# Fitting a nanobody to a surface of mixed charge and hydrocarbon

Charged side chains and backbone groups give up water at a cost, which a binder must repay with well-placed polar partners, whereas nonpolar side chains favor burial. This site, on a bacterial dinitrogenase iron-molybdenum cofactor biosynthesis domain-containing protein, posed both problems: strands bearing arginine and aspartate lay beside loops and a helix bearing leucine and proline.

Target sequence: MRIAVTSQNFRTITGHAGKSRRFLILEADGVTAPVEIDRLDLPMDLSLHDYHGDDHPLFELQLDAIVTQGAGQGFIQRLSRHGIRVHTTSATDPVEAVNAIATGKALPVAAPHEHDHEPGRPRISLSTDTH

Starting nanobody sequence: DVQLQESGGGSVQAGGSLTLSCTASGLISNYTNNGWYRQAPGKERELIATILNTGSIYYKDSVQGRFIITRDNTGDNTKSTVTLQMNRLKPEDTAVYYCNTYNIREFEQTWGQGTRVTVSS

Co-folded model of the target and the binder:
């Protein structure tokens, strides 16, 4: 499996997936520990929030999934159209989180999104994680 | 310690072509993004083309279809040449062009000195 992790510092999992410019790319086989095989550090104009083309570099990596501490519904739907599953979690360690996915183990639940409080949107409680 | 050498600027009539070249030497990492930026008089510097460490290429809309970025790494990762082929040039392409190399593991950027391109109508 090839799994991207949103990571502002290339050490820990971070949130705000749509605005992320930095990703760790890990390879996992479900038997051995996941390994970092690549990274993305996108120029400012190339976050998925700022670039809407289907030729985005993230879509060229043959990803099975992405792991993040937070993603909006638009990001999740867009990645789903490219066959990329989005996992939201409170986990901080990229290797542990990717290993959990590759071995079919549960991830810690993502914290509730405080950014859902926008003008004209109903406030909802709950995690954005789907079990 | 990456050193950059830019070349290929100059003056050309509208509709013409120019090729910019940027040679990076020193220890070249596989974790390197290369890009071309430009700055027109009175405007901010803008990214116009980039090749990512993955090999993926991105163009700003204003140059897509007219400009072609390429990268050729030679030797044992001690020299890299990044080329910007600029076709069907327009007066609005008049700017100082800068090559940029960015090591995404060390967070180190190096900028070229700038090369002037003038496109007359």
């Amino acid at each position: 499996m090839r799994i991207a992790v949103t990571s502002q510092n290339f050490r820990t999992i971070t949130g705000h997936a749509g605005k992320s410019r930095r990703f760790l790319i890990l390879e996992a086989d479900g038997v051995t520990a996941p390994v970092e095989i690549d990274r993305l550090d996108l120029p400012m104009d190339l976050s998925l929030h700022d670039y809407h083309g289907d030729d985005h570099p993230l879509f060229e990596l043959q990803l099975d999934a992405i792991v993040t501490q937070g993603a909006g519904q638009g990001f999740i739907q867009r990645l789903s159209r490219h066959g990329i599953r989005v996992h939201t979690t409170s986990a901080t360690d990229p290797v542990e989180a990717v290993n959990a996915i590759a071995t079919g183990k549960a991830l810690p639940v993502a914290a509730p999104h405080e950014h859902d409080h926008e003008p004209g949107r109903p406030r909802i409680s709950l995690s954005t994680d789907t079990h | 310690d990456v050193q950059l050498q830019e070349s290929g600027g100059g003056s050309v009539q509208a509709g013409g072509s120019l090729t910019l070249s940027c040679t990076a030497s020193g220890l070249i990492s596989n974790y390197t993004n290369n890009g071309w930026y430009r700055q027109a008089p009175g405007k901010e510097r803008e990214l116009i083309a980039t090749i990512l460490n993955t090999g993926s290429i991105y163009y700003k809309d204003s140059v897509q279809g007219r400009f072609i970025i390429t990268r050729d790494n030679t030797g044992d990762n001690t020299k890299s040449t990044v080329t910007l082929q600029m076709n069907r040039l327009k007066p609005e392409d008049t700017a100082v062009y800068y090559c940029n190399t960015y090591n995404i593991r060390e967070f180190e950027q190096t900028w070229g000195q700038g090369t002037r391109v003038t496109v007359s109508s």

Nothing was measured experimentally; all structures and effects on binding were computed predictions. Residues were numbered sequentially along each chain, without an antibody scheme. Each variant was compared with the baseline, the best design up to that point.

## Asparagine 33 to tyrosine

Asn33, in the binder's first complementarity-determining region (CDR1), formed a hydrogen bond to the backbone of the target's Asp41. Its mutation to tyrosine was predicted to weaken binding. The variant had no reliable pose from which to read contacts, but a long aromatic side chain probably could not reproduce the short amide's bond.

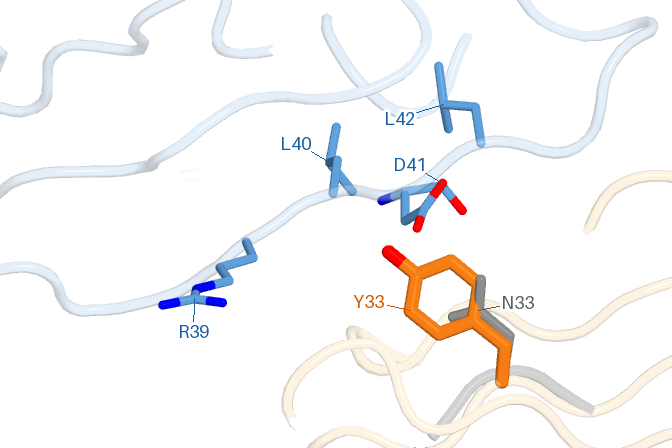
Asparagine 33 to tyrosine, overlaid on the baseline pose, with the old side chain gray, the new one orange, and target Arg39, Leu40, Asp41 and Leu42 blue. The close-ups each come from a single predicted structure, whose polar contacts are dashed; a bond that most other predictions lack is treated as absent in the text.

## Threonine 54 to asparagine and tyrosine 102 to lysine

Thr54 in CDR2 rested against the target's Leu61. Tyr102 in CDR3 hydrogen-bonded to the target's Arg22 and Asp41 and lay against the latter. Together, the mutations were predicted to destabilize the complex severely. The new contacts were uncertain, and this variant alone could not apportion the loss between the two.

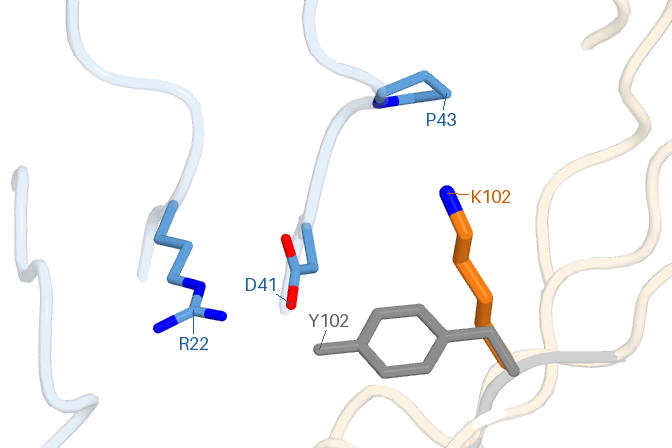
Tyrosine 102 to lysine, overlaid on the baseline pose beside target Arg22, Asp41 and Pro43.

## Serine 56 to isoleucine

Ser56 in CDR2 met the target's helix, touching Pro57 and hydrogen-bonding to Glu60. Isoleucine here was expected to hurt. Its placement was unresolved, although a plausible cost was the loss of the hydroxyl's bond without enough nonpolar contact in return.

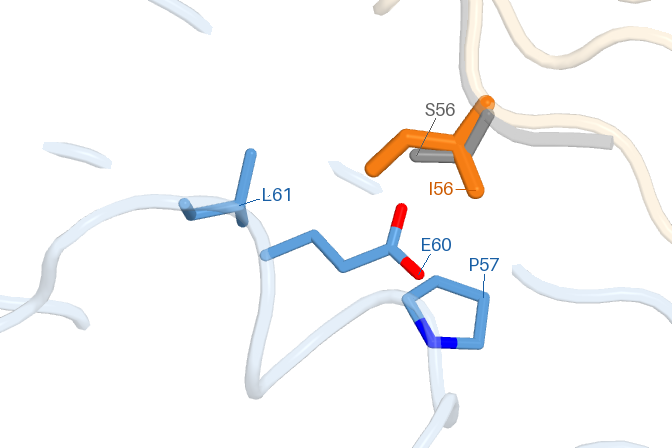
Serine 56 to isoleucine, with target Pro57, Glu60 and Leu61.

## Tyrosine 102 to lysine

The binder's Tyr102, which bridged the target's Arg22 and Asp41, was now mutated alone. The prediction was for much weaker binding, so lysine needed no help from position 54 to cause a large loss. No dependable geometry emerged. Lysine could in principle pair with the aspartate, but it lacked the ring and may have been repelled by the arginine.

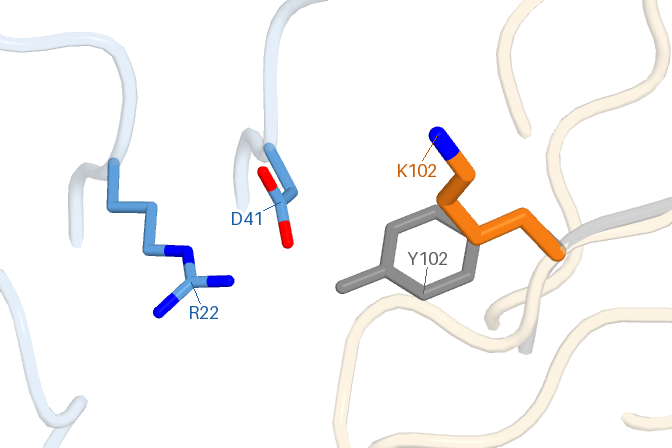
Tyrosine 102 to lysine, superimposed on the baseline pose with target Arg22 and Asp41.

## Isoleucine 104 to serine

Ile104 in CDR3 lay against the target's Arg39 and Asp41. Shrinking it to serine was predicted to destabilize the complex greatly, and left the pose in doubt. Even charged residues offer methylene groups for packing, and serine was probably too small and polar to cover them.

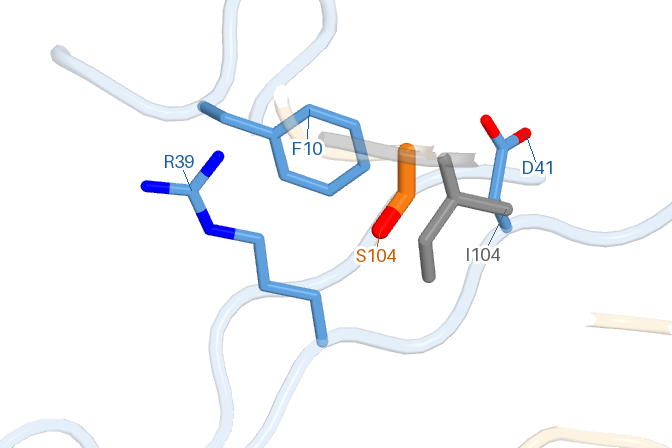
Isoleucine 104 to serine, near target Phe10, Arg39 and Asp41.

## Asparagine 53 to arginine and isoleucine 104 to serine

Asn53 in CDR2 hydrogen-bonded to the target's Asp38 and to the backbone of Arg39, while the binder's Ile104 leaned on Arg39 and Asp41. This pair of mutations was expected to hurt badly. No contacts could be assigned with confidence. Arginine evidently failed to rescue the serine mutation, but its own effect remained unknown.

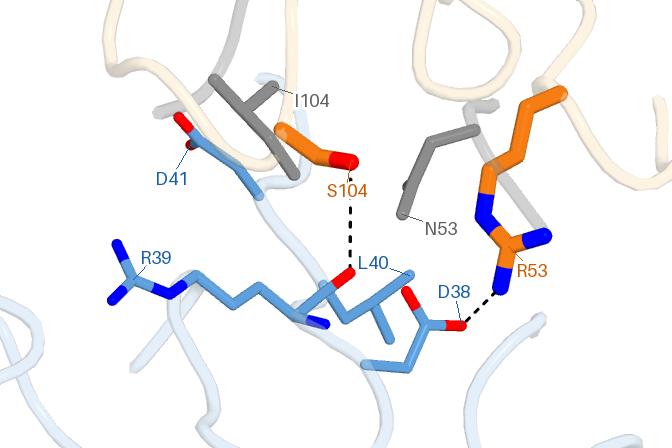
Asparagine 53 to arginine and isoleucine 104 to serine, along target Asp38, Arg39, Leu40 and Asp41.

## Phenylalanine 107 to tryptophan

The ring of Phe107 in CDR3 sat against the target's Phe10 and Arg22. Tryptophan was predicted to weaken binding sharply. Although the new ring could not be placed reliably, it remained aromatic, so its greater size or different shape was the likelier difficulty.

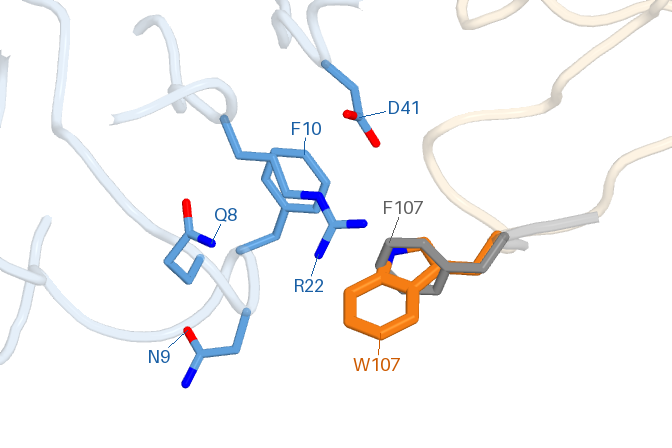
Phenylalanine 107 to tryptophan, among target Gln8, Asn9, Phe10, Arg22 and Asp41.

## Tyrosine 58 to aspartate

Tyr58 in CDR2 contacted Leu46 in a target loop. With aspartate in its place, the complex was predicted to be far less stable, and no trustworthy pose was found. The mutation presumably removed useful packing and left a strongly hydrated carboxylate facing hydrocarbon.

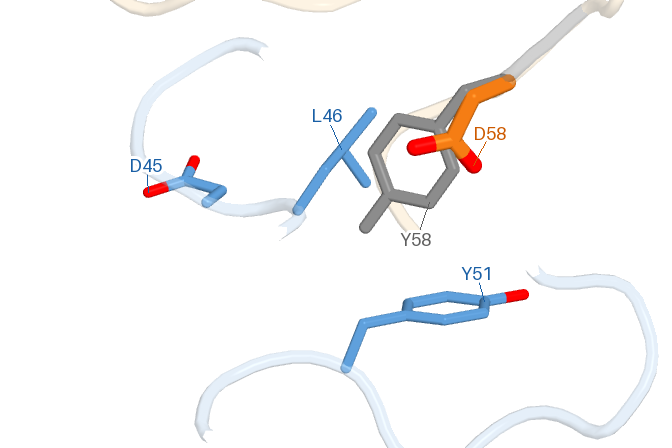
Tyrosine 58 to aspartate, overlaid on the baseline pose near target Asp45, Leu46 and Tyr51.

## Asparagine 53 to proline

The binder's Asn53 held a target strand through hydrogen bonds to Asp38 and the Arg39 backbone. Proline was expected to hurt considerably. The resulting structure was uncertain, but proline cannot donate a hydrogen bond, and its ring may also have distorted CDR2.

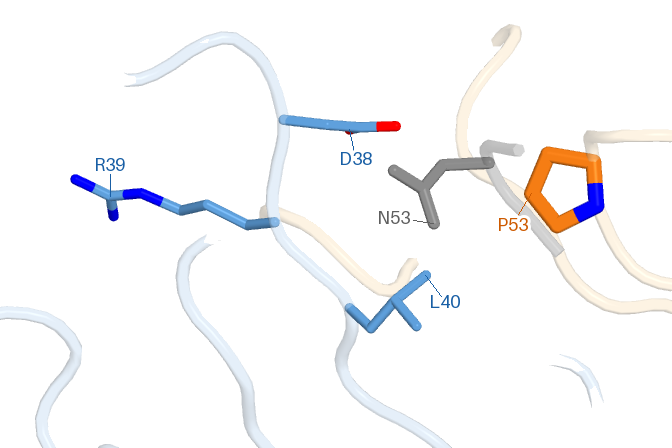
Asparagine 53 to proline, beside target Asp38, Arg39 and Leu40.

## Threonine 54 to asparagine

The binder's Thr54, in contact with the target's Leu61, was mutated by itself. Asparagine was predicted to weaken binding. Its contacts could not be established; in this setting, the amide may have found no partner to make up for threonine's packing on the leucine.

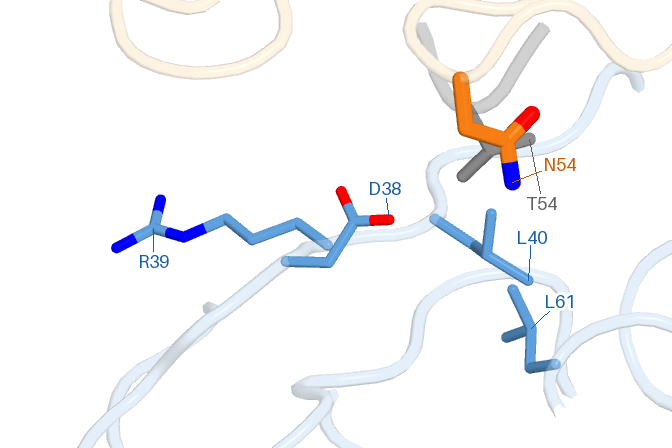
Threonine 54 to asparagine, with target Asp38, Arg39, Leu40 and Leu61.

## Tyrosine 102 to aspartate

This mutation put a negative charge where the binder's Tyr102 had bonded to the target's Arg22 and Asp41. It was predicted to destabilize the complex strongly, and gave no convincing pose. Since both charges had fared poorly, the site seemed to prefer tyrosine's reach and its neutral hydroxyl, which can both donate and accept hydrogen bonds.

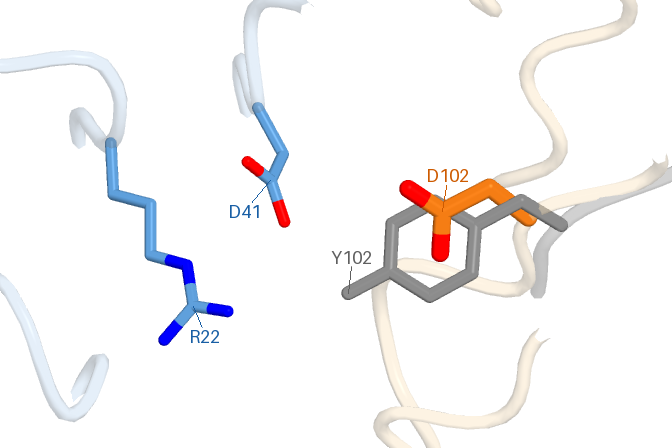
Tyrosine 102 to aspartate, with target Arg22 and Asp41.

## Tyrosine 58 to glutamate

Glutamate replaced the binder's Tyr58, the ring that rested on the target's Leu46. Binding was predicted to weaken greatly. The contacts were unresolved, but reaching one methylene farther than aspartate apparently did not make a carboxylate a substitute for an aromatic surface.

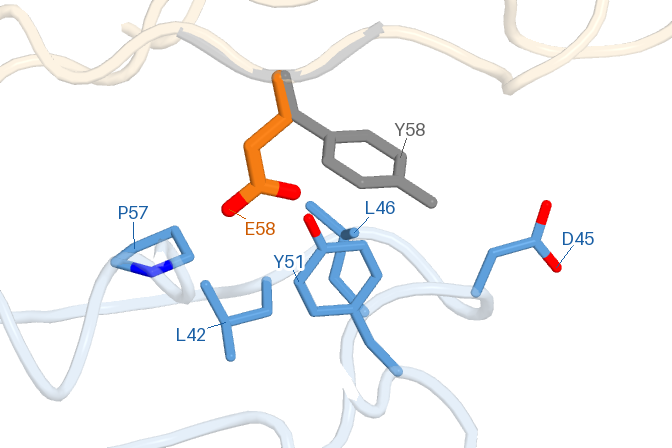
Tyrosine 58 to glutamate, superimposed on the baseline pose among target Leu42, Asp45, Leu46, Tyr51 and Pro57.

## Serine 56 to isoleucine and tyrosine 58 to tryptophan

The binder's Ser56 touched the target's Pro57 and bonded to Glu60, while its Tyr58 lay on the target's Leu46. The double mutation was predicted to stabilize the complex greatly, and this variant became the baseline.

Ile56 gave up the hydrogen bond but fitted against Pro57, Glu60 and Leu61 of the target helix. Trp58 spanned the target's Leu46, Tyr51 and Pro57 and hydrogen-bonded to Tyr51. Elsewhere, the binder's framework Leu47 gained contact with target Leu46, and its Tyr31 lost contact with target Asp38.

The two larger side chains probably formed a continuous nonpolar patch around the target's Pro57. Because isoleucine alone had been unfavorable, adding tryptophan made the difference. Tryptophan was never tried alone, however, so whether isoleucine now contributed or was merely tolerated remained open.

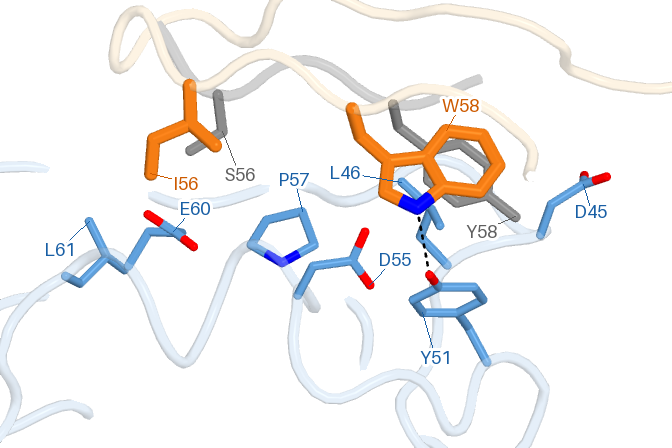
Serine 56 to isoleucine and tyrosine 58 to tryptophan, with target residues including Leu46, Tyr51, Pro57, Glu60 and Leu61.

## Asparagine 33 to tyrosine, with Ile56 and Trp58 present

In the new baseline, the binder's Asn33 still bonded to the backbone of target Asp41. Tyrosine was expected to hurt severely, and the variant could not be positioned with confidence. The changes in CDR2 had apparently not relieved the need for a compact polar residue here.

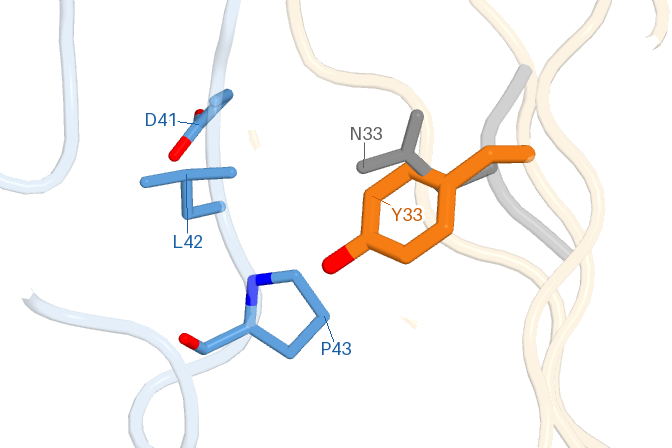
Asparagine 33 to tyrosine, overlaid on the baseline pose beside target Asp41, Leu42 and Pro43.

## Tyrosine 102 to lysine, with Ile56 and Trp58 present

The binder's Tyr102 had likewise kept its bonds to target Arg22 and Asp41. Lysine was predicted to destabilize this complex markedly as well. The pose was again unreliable, and the extra packing elsewhere seemingly could not compensate for losing the tyrosine.

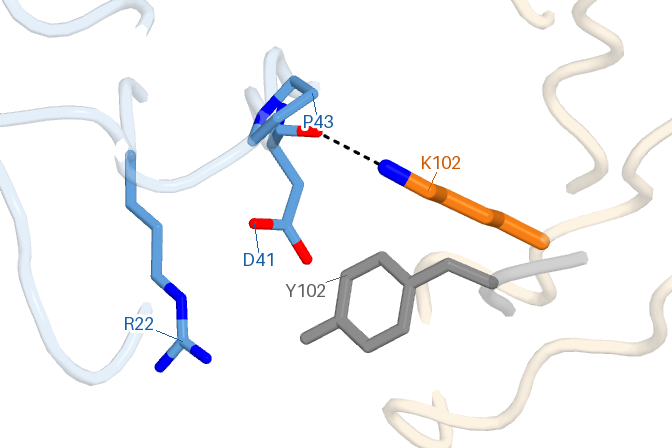
Tyrosine 102 to lysine, near target Arg22, Asp41 and Pro43.

## Threonine 54 to asparagine, with Ile56 and Trp58 present

In this baseline, the binder's Thr54 only grazed the target's Asp38, Arg39, Leu40 and Leu61. Asparagine was predicted to strengthen binding, and the mutation was kept.

Asn54 lay against target Asp38 and hydrogen-bonded to it, while the binder's Leu52 exchanged contact with target Pro43 for Leu42. The same mutation had been unfavorable in the starting design. A likely explanation was that Ile56 now covered target Leu61, leaving little to lose by removing threonine and a hydrogen bond to gain.

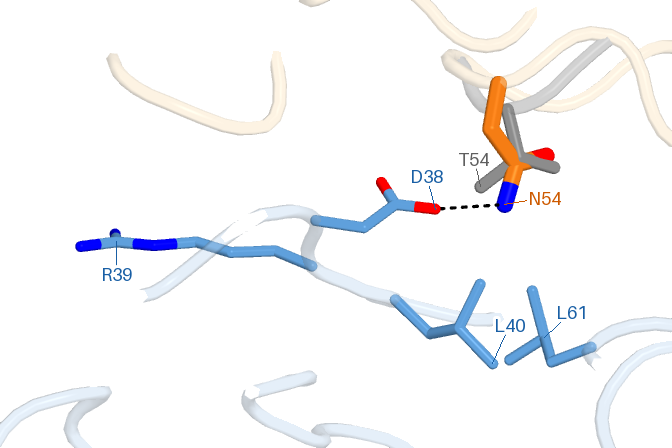
Threonine 54 to asparagine, beside target Asp38, Arg39, Leu40 and Leu61.

## The resulting design and the target's preferences

The best design carried threonine 54 to asparagine, serine 56 to isoleucine and tyrosine 58 to tryptophan. Its interface was modelled with confidence, and it was predicted to bind much more strongly than the starting nanobody.

Final sequence: DVQLQESGGGSVQAGGSLTLSCTASGLISNYTNNGWYRQAPGKERELIATILNNGIIWYKDSVQGRFIITRDNTGDNTKSTVTLQMNRLKPEDTAVYYCNTYNIREFEQTWGQGTRVTVSS

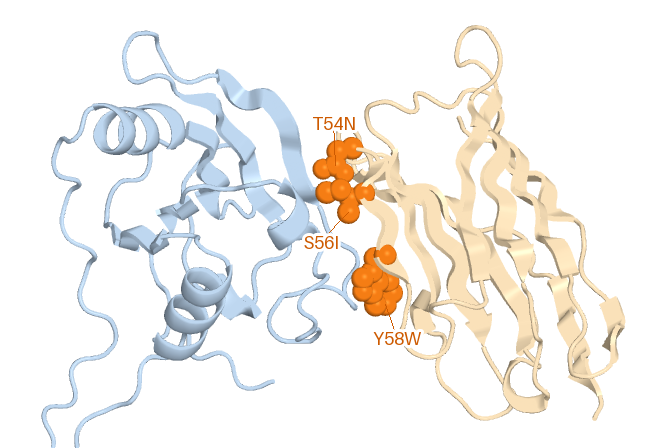
The whole final complex, with the target pale blue, the binder pale orange and the mutated side chains as orange spheres.

Along the target's charged strands, the predictions favored neutral hydrogen-bonding partners: the binder's Asn33 for the Asp41 backbone, Asn53 for Asp38 and the Arg39 backbone, and Tyr102 for Asp41. That tyrosine's bond to target Arg22 was absent from the final model. Nearby, they favored nonpolar cover from the binder's Ile104 over target Arg39 and Asp41, and from Phe107 over target Phe10 and Arg22.

Against the target's loop and helix, they favored a large aromatic residue at binder position 58, with Trp58 and Ile56 the best pairing tried. Asn54 was expected to help only once that pair was present.

The changes to avoid in the binder, according to the predictions, were acids at 58, lysine or aspartate at 102, serine at 104, proline at 53, bulkier side chains at 33 and 107, and either Ile56 or Asn54 introduced alone.